# Fitting a minibinder to the side of a helical bundle

How does a small protein hold on to a surface where oily and charged groups lie side by side? That was the problem posed by our target, a bacterial four helix bundle protein. Its helices displayed aromatic rings and leucines among arginines, glutamates and amides, so a binder had to cover the nonpolar groups without stranding the polar ones.

The target sequence: MKHQKQTGYRNLKVYQQAHRLALEIHEISLSLPRFELYEEGSQIRGSSKSVSSNIVEGFSLRHYKNEYLRYLSLAYASSQETIEHLDYLFETGSLENKESYRRLSKDYNDLCGMLFNLIQSVREKHETEIFDRLDNG

The starting binder, 67 residues long: SLFEKLLAPKTFLGALKYVIRSDEEEIKKLSDEEVEEILSFYAKRGAKPMHMALFKLYVETIKESSN

Backbone model:
């Protein structure tokens, strides 16, 4: 049993998936043809890691509804950018493994759905709780 | 205007990122008709329904916000 205190964002399923996928993207990007290392491979490493970093930033600001929604929406956008990079890498032949391409694209699409659901939940829950607190002064 | 700037990106993902980074007061100036026009413009260009749903949800939330 771990005795370490785990930070709250590490308990989020969207973070756990974003983090795992970013590590997989990082590893795959290093196996691309050499010219891609500083081209599309560099961009996909950036976009994939931005997903998790935006989730973390949003979580730290979660008390402010619009800021939380802003960063979760940026995480959504970064997930879609990562899918676009995967499409380019596969369609140009730099990412040859069709199974890897299909699985990663599916996993990022699932993450987008999870992010959308979380965004919807935050909007609905925050709106109710915020108004109740503001009314009580 | 933010309306004109949101039609400039070549992809809806570009427009989505732009609106998320825009000042809330500028977002509040978008009319419902302008929002629908932006959505229609990108729908014709193949924007994914989930992307458009997020754009609409975000913009509506900001326009309705008192924060």
């Amino acid at each position: 049993m771990k005795h370490q205190k785990q930070t709250g964002y590490r308990n989020l399923k969207v973070y756990q998936q974003a983090h795992r996928l970013a590590l997989e993207i990082h590893e795959i990007s290093l196996s691309l043809p050499r010219f891609e290392l500083y081209e599309e491979g560099s961009q996909i490493r950036g976009s994939s890691k931005s997903v998790s970093s935006n989730i973390v930033e949003g979580f730290s600001l979660r008390h402010y509804k619009n800021e939380y929604l802003r960063y979760l929406s940026l995480a959504y956008a970064s997930s879609q950018e990562t899918i676009e990079h995967l499409d380019y890498l596969f369609e140009t032949g730099s990412l040859e493994n069709k199974e890897s391409y299909r699985r990663l694209s599916k996993d990022y699409n699932d993450l987008c759905g999870m992010l959308f659901n979380l965004i919807q939940s935050v909007r609905e829950k925050h709106e109710t709780e915020i108004f109740d607190r503001l009314d009580n002064g | 205007s933010l309306f004109e700037k949101l039609l400039a990106p070549k992809t809806f993902l570009g427009a989505l990122k732009y609106v998320i980074r825009s000042d809330e007061e500028e977002i509040k100036k978008l009319s419902d008709e302008e929002v629908e026009e932006i959505l229609s413009f990108y729908a014709k260009r193949g924007a994914k329904p989930m992307h458009m749903a997020l754009f609409k949800l975000y913009v509506e939330t900001i326009k309705e916000s008192s924060n």

At the outset, the binder's helix 2 lay along the target from Arg70 to Glu81, while its helix 5 reached from the target's Tyr76 and Phe116 to Asn66 and Arg123. A script chose each substitution and applied it to the best design so far, the incumbent. All structures and outcomes were computed, so statements about binding describe the predicted quality of an interface, untested by experiment.

## 1. Leu16→Phe

We began in helix 2, where the binder's Leu16 rested against the target's Tyr76. With phenylalanine there, the candidate was predicted to bind worse and was dropped. The ring only grazed target Ser73, Tyr76 and Ala77, and binder Ala53 lost its contact with target Phe116. The larger, flatter side chain probably fitted this space less well.

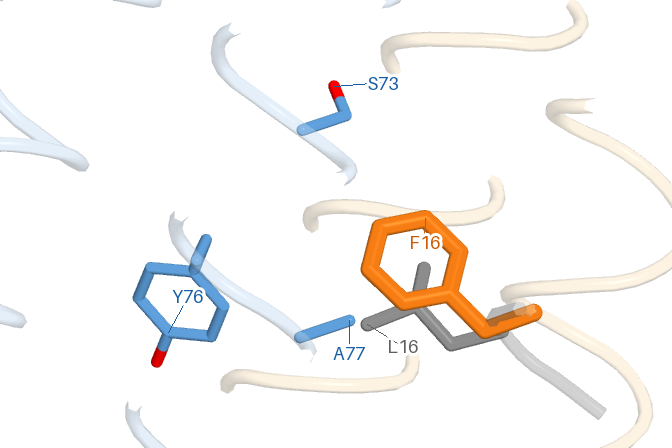
Leu16→Phe, with the old side chain in gray, the new one in orange, and target Ser73, Tyr76 and Ala77 in blue. In every panel, a dashed line is a polar contact in that particular model; the description keeps to bonds found in a majority of the models.

## 2. Ile20→Leu

One turn along, Ile20 packed against the target's Arg70, Ser73 and Leu74, with a backbone hydrogen bond to Arg70. Leucine improved predicted binding, and this candidate became the incumbent.

Leu20 kept the same partners. Over in helix 5, binder Leu57 gained contact with target Ile119, while binder Leu54 lost target Phe116. Moving the side chain's branch one carbon outward may have eased the fit, though the contacts alone did not explain the gain.

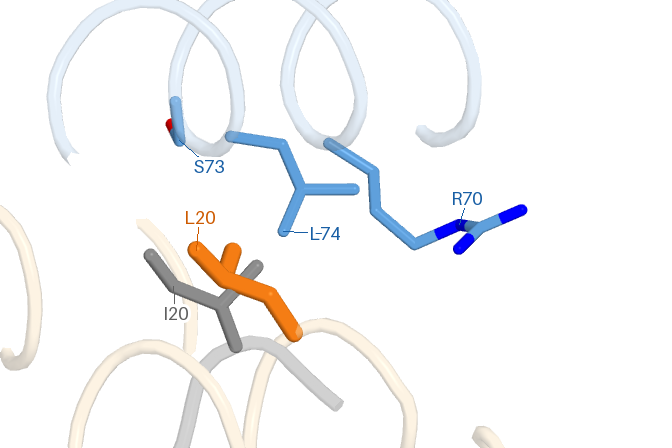
Ile20→Leu beside target Arg70, Ser73 and Leu74.

## 3. Lys48→Asn

Lys48, in a binder loop, just brushed the target's Gln80. With asparagine, predicted binding was essentially unchanged, and lysine stayed. The shorter, neutral side chain found no lasting partner, which suggested that the original contact had contributed little.

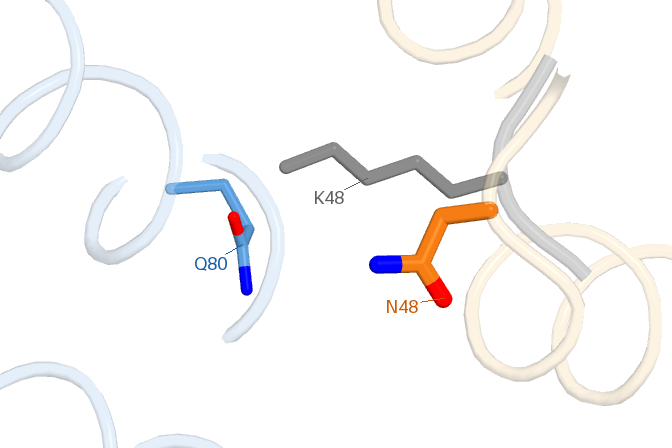
Lys48→Asn, shown with target Gln80.

## 4. Ala53→Thr

In the incumbent, Ala53 of helix 5 had no consistent contact with the target. The threonine candidate was about level by the score and was not kept. Thr53 reached target Phe116, and binder Leu54 regained that ring while losing target Ser73. Contacts had been added and rearranged without a clear net benefit.

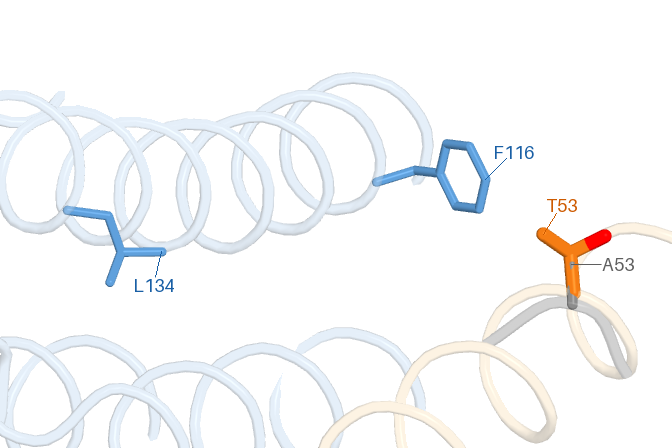
Ala53→Thr, shown with target Phe116 and Leu134.

## 5. Tyr58→Glu

Further along helix 5, Tyr58 lay against the target's Arg70. When it became glutamate, predicted affinity fell sharply, so tyrosine remained.

This candidate could not be placed reliably on the target, leaving no new contacts to interpret. You might have expected a carboxylate to pair with arginine. But arginine also offers a flat head and a hydrocarbon stem to lean on, and the ring may have supplied packing that glutamate could not replace.

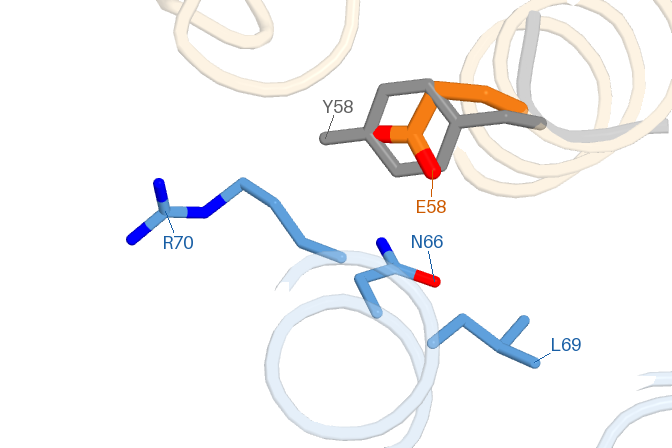
Tyr58→Glu laid onto the earlier design's pose, with target Asn66, Leu69 and Arg70.

## 6. Glu24→Tyr

In the binder's helix 3, Glu24 sat close to the target's Glu67, one negative charge beside another. The tyrosine candidate was predicted to bind better and took over as incumbent.

Tyr24 packed against target Asn66 and formed a hydrogen bond to Glu67. The substitution plausibly did two jobs, removing a repulsion and supplying a ring whose hydroxyl could donate to that same carboxylate.

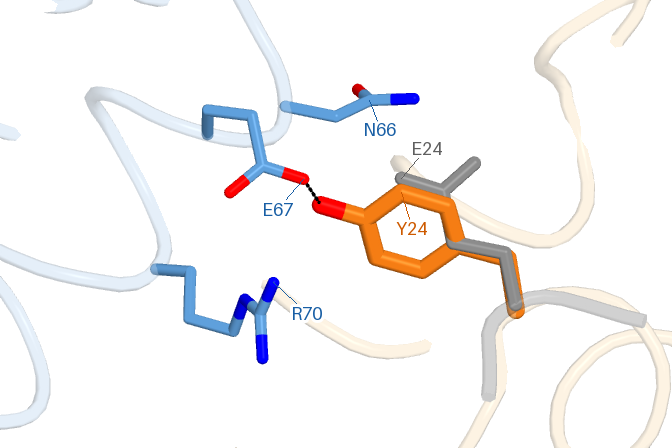
Glu24→Tyr near target Asn66, Glu67 and Arg70.

## 7. Leu20→Ile

With Tyr24 in place, position 20 returned to isoleucine. Leu20 had been covering target Arg70, Ser73 and Leu74, its backbone hydrogen-bonded to Arg70. Predicted binding was reduced, and leucine was retained.

Ile20 preserved those contacts, and others even appeared: binder Arg21 met target Leu74, while binder Tyr24 and the backbone of Ser22 engaged target Arg70. So a longer list of contacts did not guarantee a better prediction. Leucine had now prevailed in two backgrounds, presumably through its shape or its greater tendency to form a helix.

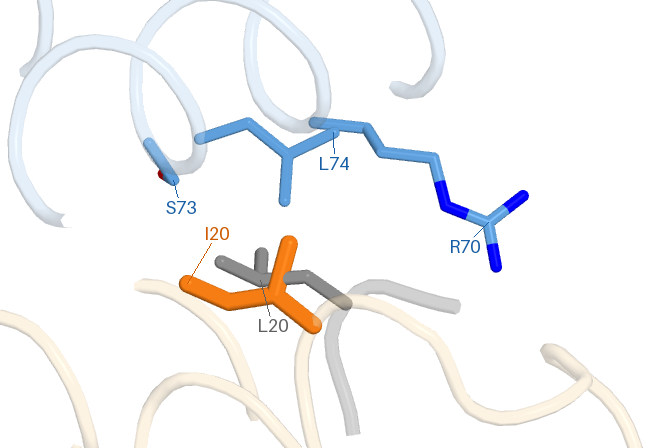
Leu20→Ile beside target Arg70, Ser73 and Leu74.

## 8. Lys48→Asn

The loop substitution came up again in the newer incumbent, where Lys48 still only skimmed target Gln80. Predicted affinity held about steady, and the incumbent stood. Asn48 again had no stable contact, and binder Met50 slipped off target Tyr76, apparently at little cost.

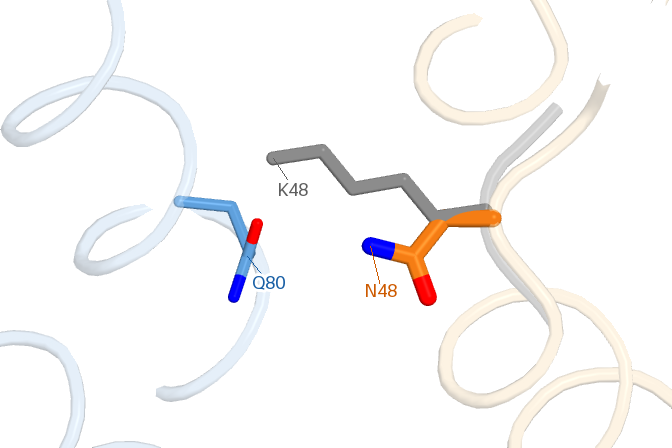
Lys48→Asn and the target's Gln80.

## 9. Tyr24→Arg

Next, arginine replaced the helix 3 tyrosine that lay against target Asn66 and hydrogen-bonded to Glu67. This candidate was far inferior by the score and was discarded.

Arg24 made only glancing contact with Asn66 and formed no salt bridge to Glu67. Tyrosine had thus outperformed both an acid and a base. The likely lesson was that the position needed a well-placed ring and hydroxyl, and that an opposite charge nearby was not enough.

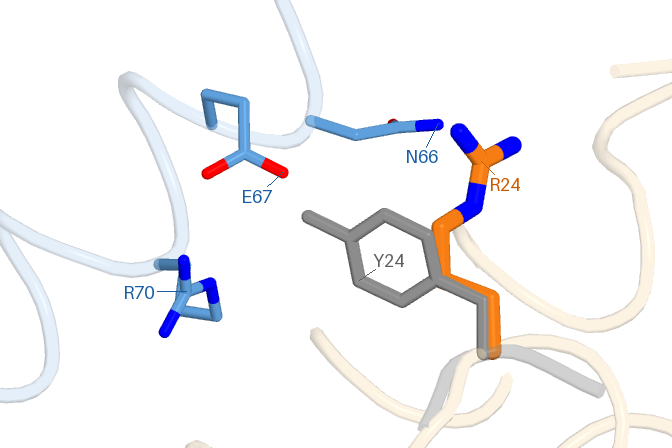
Tyr24→Arg near target Asn66, Glu67 and Arg70.

## 10. His51→Asp

Early in helix 5, His51 packed against the target's Tyr76 and Gln80 and hydrogen-bonded to Gln80. With aspartate, predicted affinity rose greatly, giving us a new incumbent.

Asp51 kept the bond to Gln80 and the packing against Tyr76, and added hydrogen bonds to Tyr76 through both side chain and backbone. Elsewhere, binder Leu16 gained contact with Tyr76 and binder Leu54 with target Phe116, although binder Lys17 stopped packing against target Glu81. A compact carboxylate is a good acceptor for hydroxyl and amide donors, and it probably also let the neighboring leucines settle against the target.

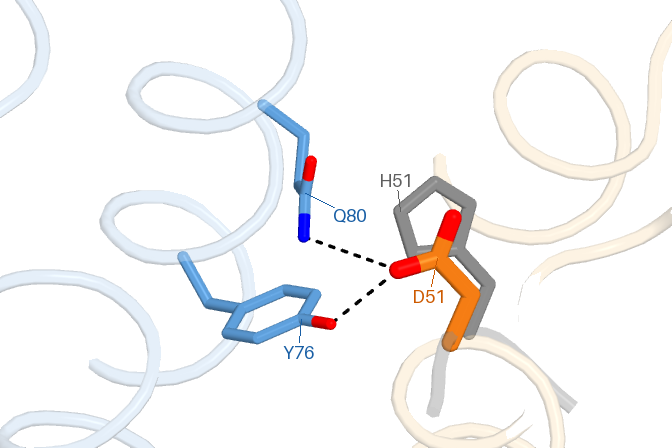
His51→Asp beside target Tyr76 and Gln80.

## 11. Glu60→Asp

Glu60, on helix 5, was only just within reach of the target's Arg123. Shortening it to aspartate left predicted binding about the same, so glutamate stayed. Asp60 was similarly peripheral. Packing returned between binder Lys17 and target Glu81, and between binder Leu57 and target Ile119, with no evident reward.

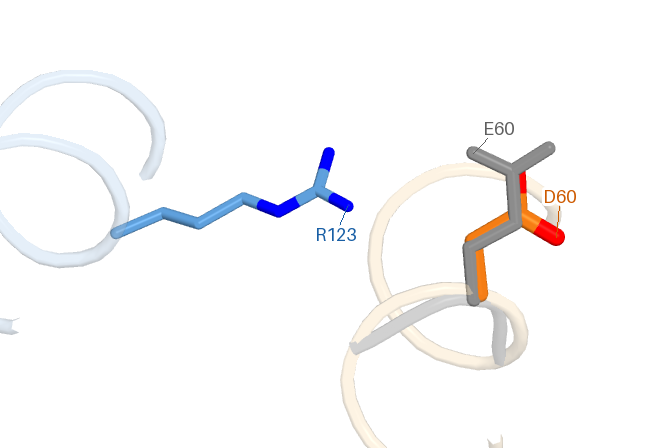
Glu60→Asp, shown with target Arg123.

## 12. Leu20→Met

Back in helix 2, methionine replaced the leucine nestled against target Arg70, Ser73 and Leu74. The candidate was predicted to bind worse, and Leu20 was kept.

Met20 held Ser73 and Leu74 but lost Arg70. Binder Lys17 gained packing against target Ala77, and binder Tyr24 a hydrogen bond to the backbone of target Asn66, yet these did not compensate. Since methionine also suits helices, leucine's particular shape seemed the simplest explanation for its advantage over both alternatives.

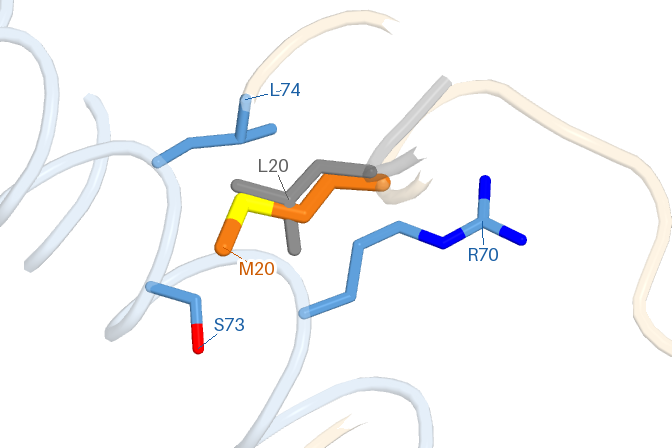
Leu20→Met beside target Arg70, Ser73 and Leu74.

## 13. Met50→Leu

Met50 of helix 5 spanned the target's Tyr76, Gly113 and Phe116. With leucine, predicted affinity hardly moved, and methionine remained. Leu50 no longer reached Gly113 but still touched both aromatic residues, suggesting that the glycine contact was dispensable.

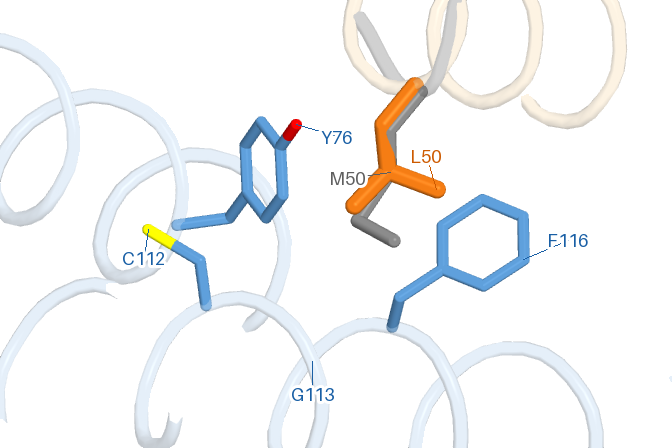
Met50→Leu among target Tyr76, Cys112, Gly113 and Phe116.

## 14. Met50→Gln

What about a polar side chain against those same target residues, Tyr76, Gly113 and Phe116? The glutamine candidate roughly tied by the score and was not adopted. Gln50 also lost Gly113, but packed against both aromatics and hydrogen-bonded to Tyr76. All three side chains tried here touched Tyr76 and Phe116, which may have been all the position required.

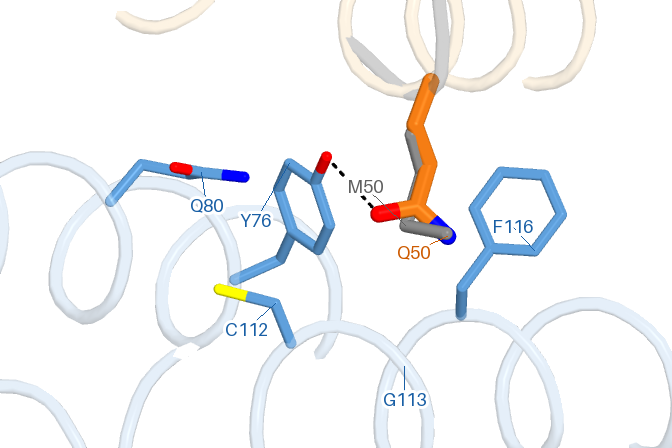
Met50→Gln among target Tyr76, Gln80, Cys112, Gly113 and Phe116.

## 15. Glu60→His

Here histidine replaced the binder's Glu60, removing a negative charge from the fringe of target Arg123. Predicted binding was effectively unchanged, as was the incumbent. His60 also merely grazed the arginine, so neither the charge nor the shape at this position appeared to matter much.

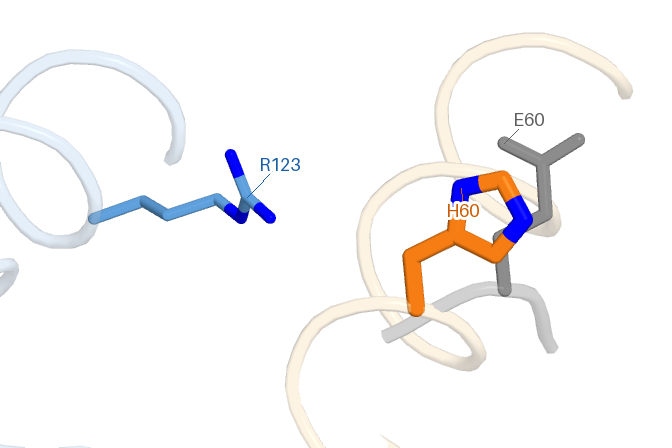
Glu60→His, shown with target Arg123.

## 16. Leu57→Val

Leu57, midway along helix 5, leaned on the target's Gln120 and Arg123. The valine candidate was predicted to bind about as well, and leucine stayed. The shorter Val57 made only light contact with target Ile119, Gln120 and Arg123, implying that close packing here added little.

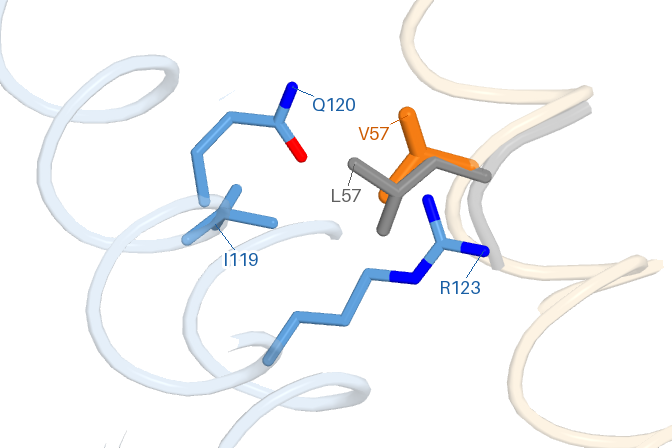
Leu57→Val near target Ile119, Gln120 and Arg123.

## What the target asked of a binder

The best design overall was candidate 10, which carried Ile20→Leu, Glu24→Tyr and His51→Asp and was predicted to bind far better than the start, with a confidently modelled interface.

Its sequence: SLFEKLLAPKTFLGALKYVLRSDYEEIKKLSDEEVEEILSFYAKRGAKPMDMALFKLYVETIKESSN

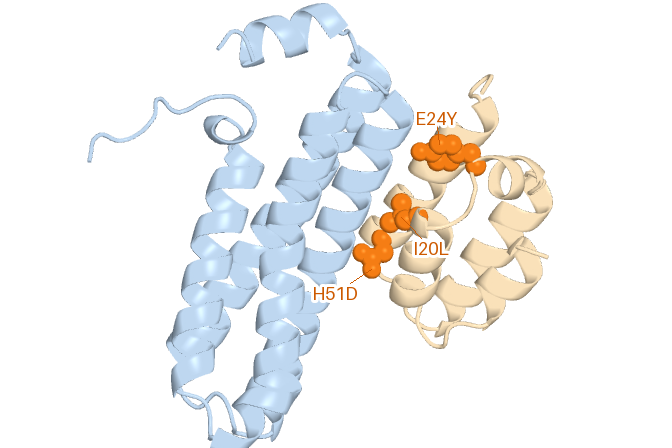
The final complex, with the target in pale blue, the binder in pale orange, and the substituted Leu20, Tyr24 and Asp51 as orange spheres.

In that model, the binder's Leu13, Leu16, Leu20, Met50 and Leu54 formed a nonpolar face around the target's Ser73, Tyr76, Ala77 and Phe116. Salt bridges flanked it, from binder Lys17 to target Glu81 and from binder Glu64 to target Arg123. Leu13, Leu54 and the bridging residues were never varied, so their importance was inferred from structure alone.

The predictions favored a compact hydrogen-bond acceptor, aspartate, at binder position 51, facing target Tyr76 and Gln80. They favored leucine at 16 and 20, and tyrosine both at 24, beside target Asn66 and Glu67, and at 58, against target Arg70. Binder positions 48, 50, 53, 57 and 60 tolerated the substitutions tried.

They disfavored a bulky ring at 16, isoleucine or methionine at 20, and above all the exchange of either tyrosine for a charged residue, even though the target offered an opposite charge nearby.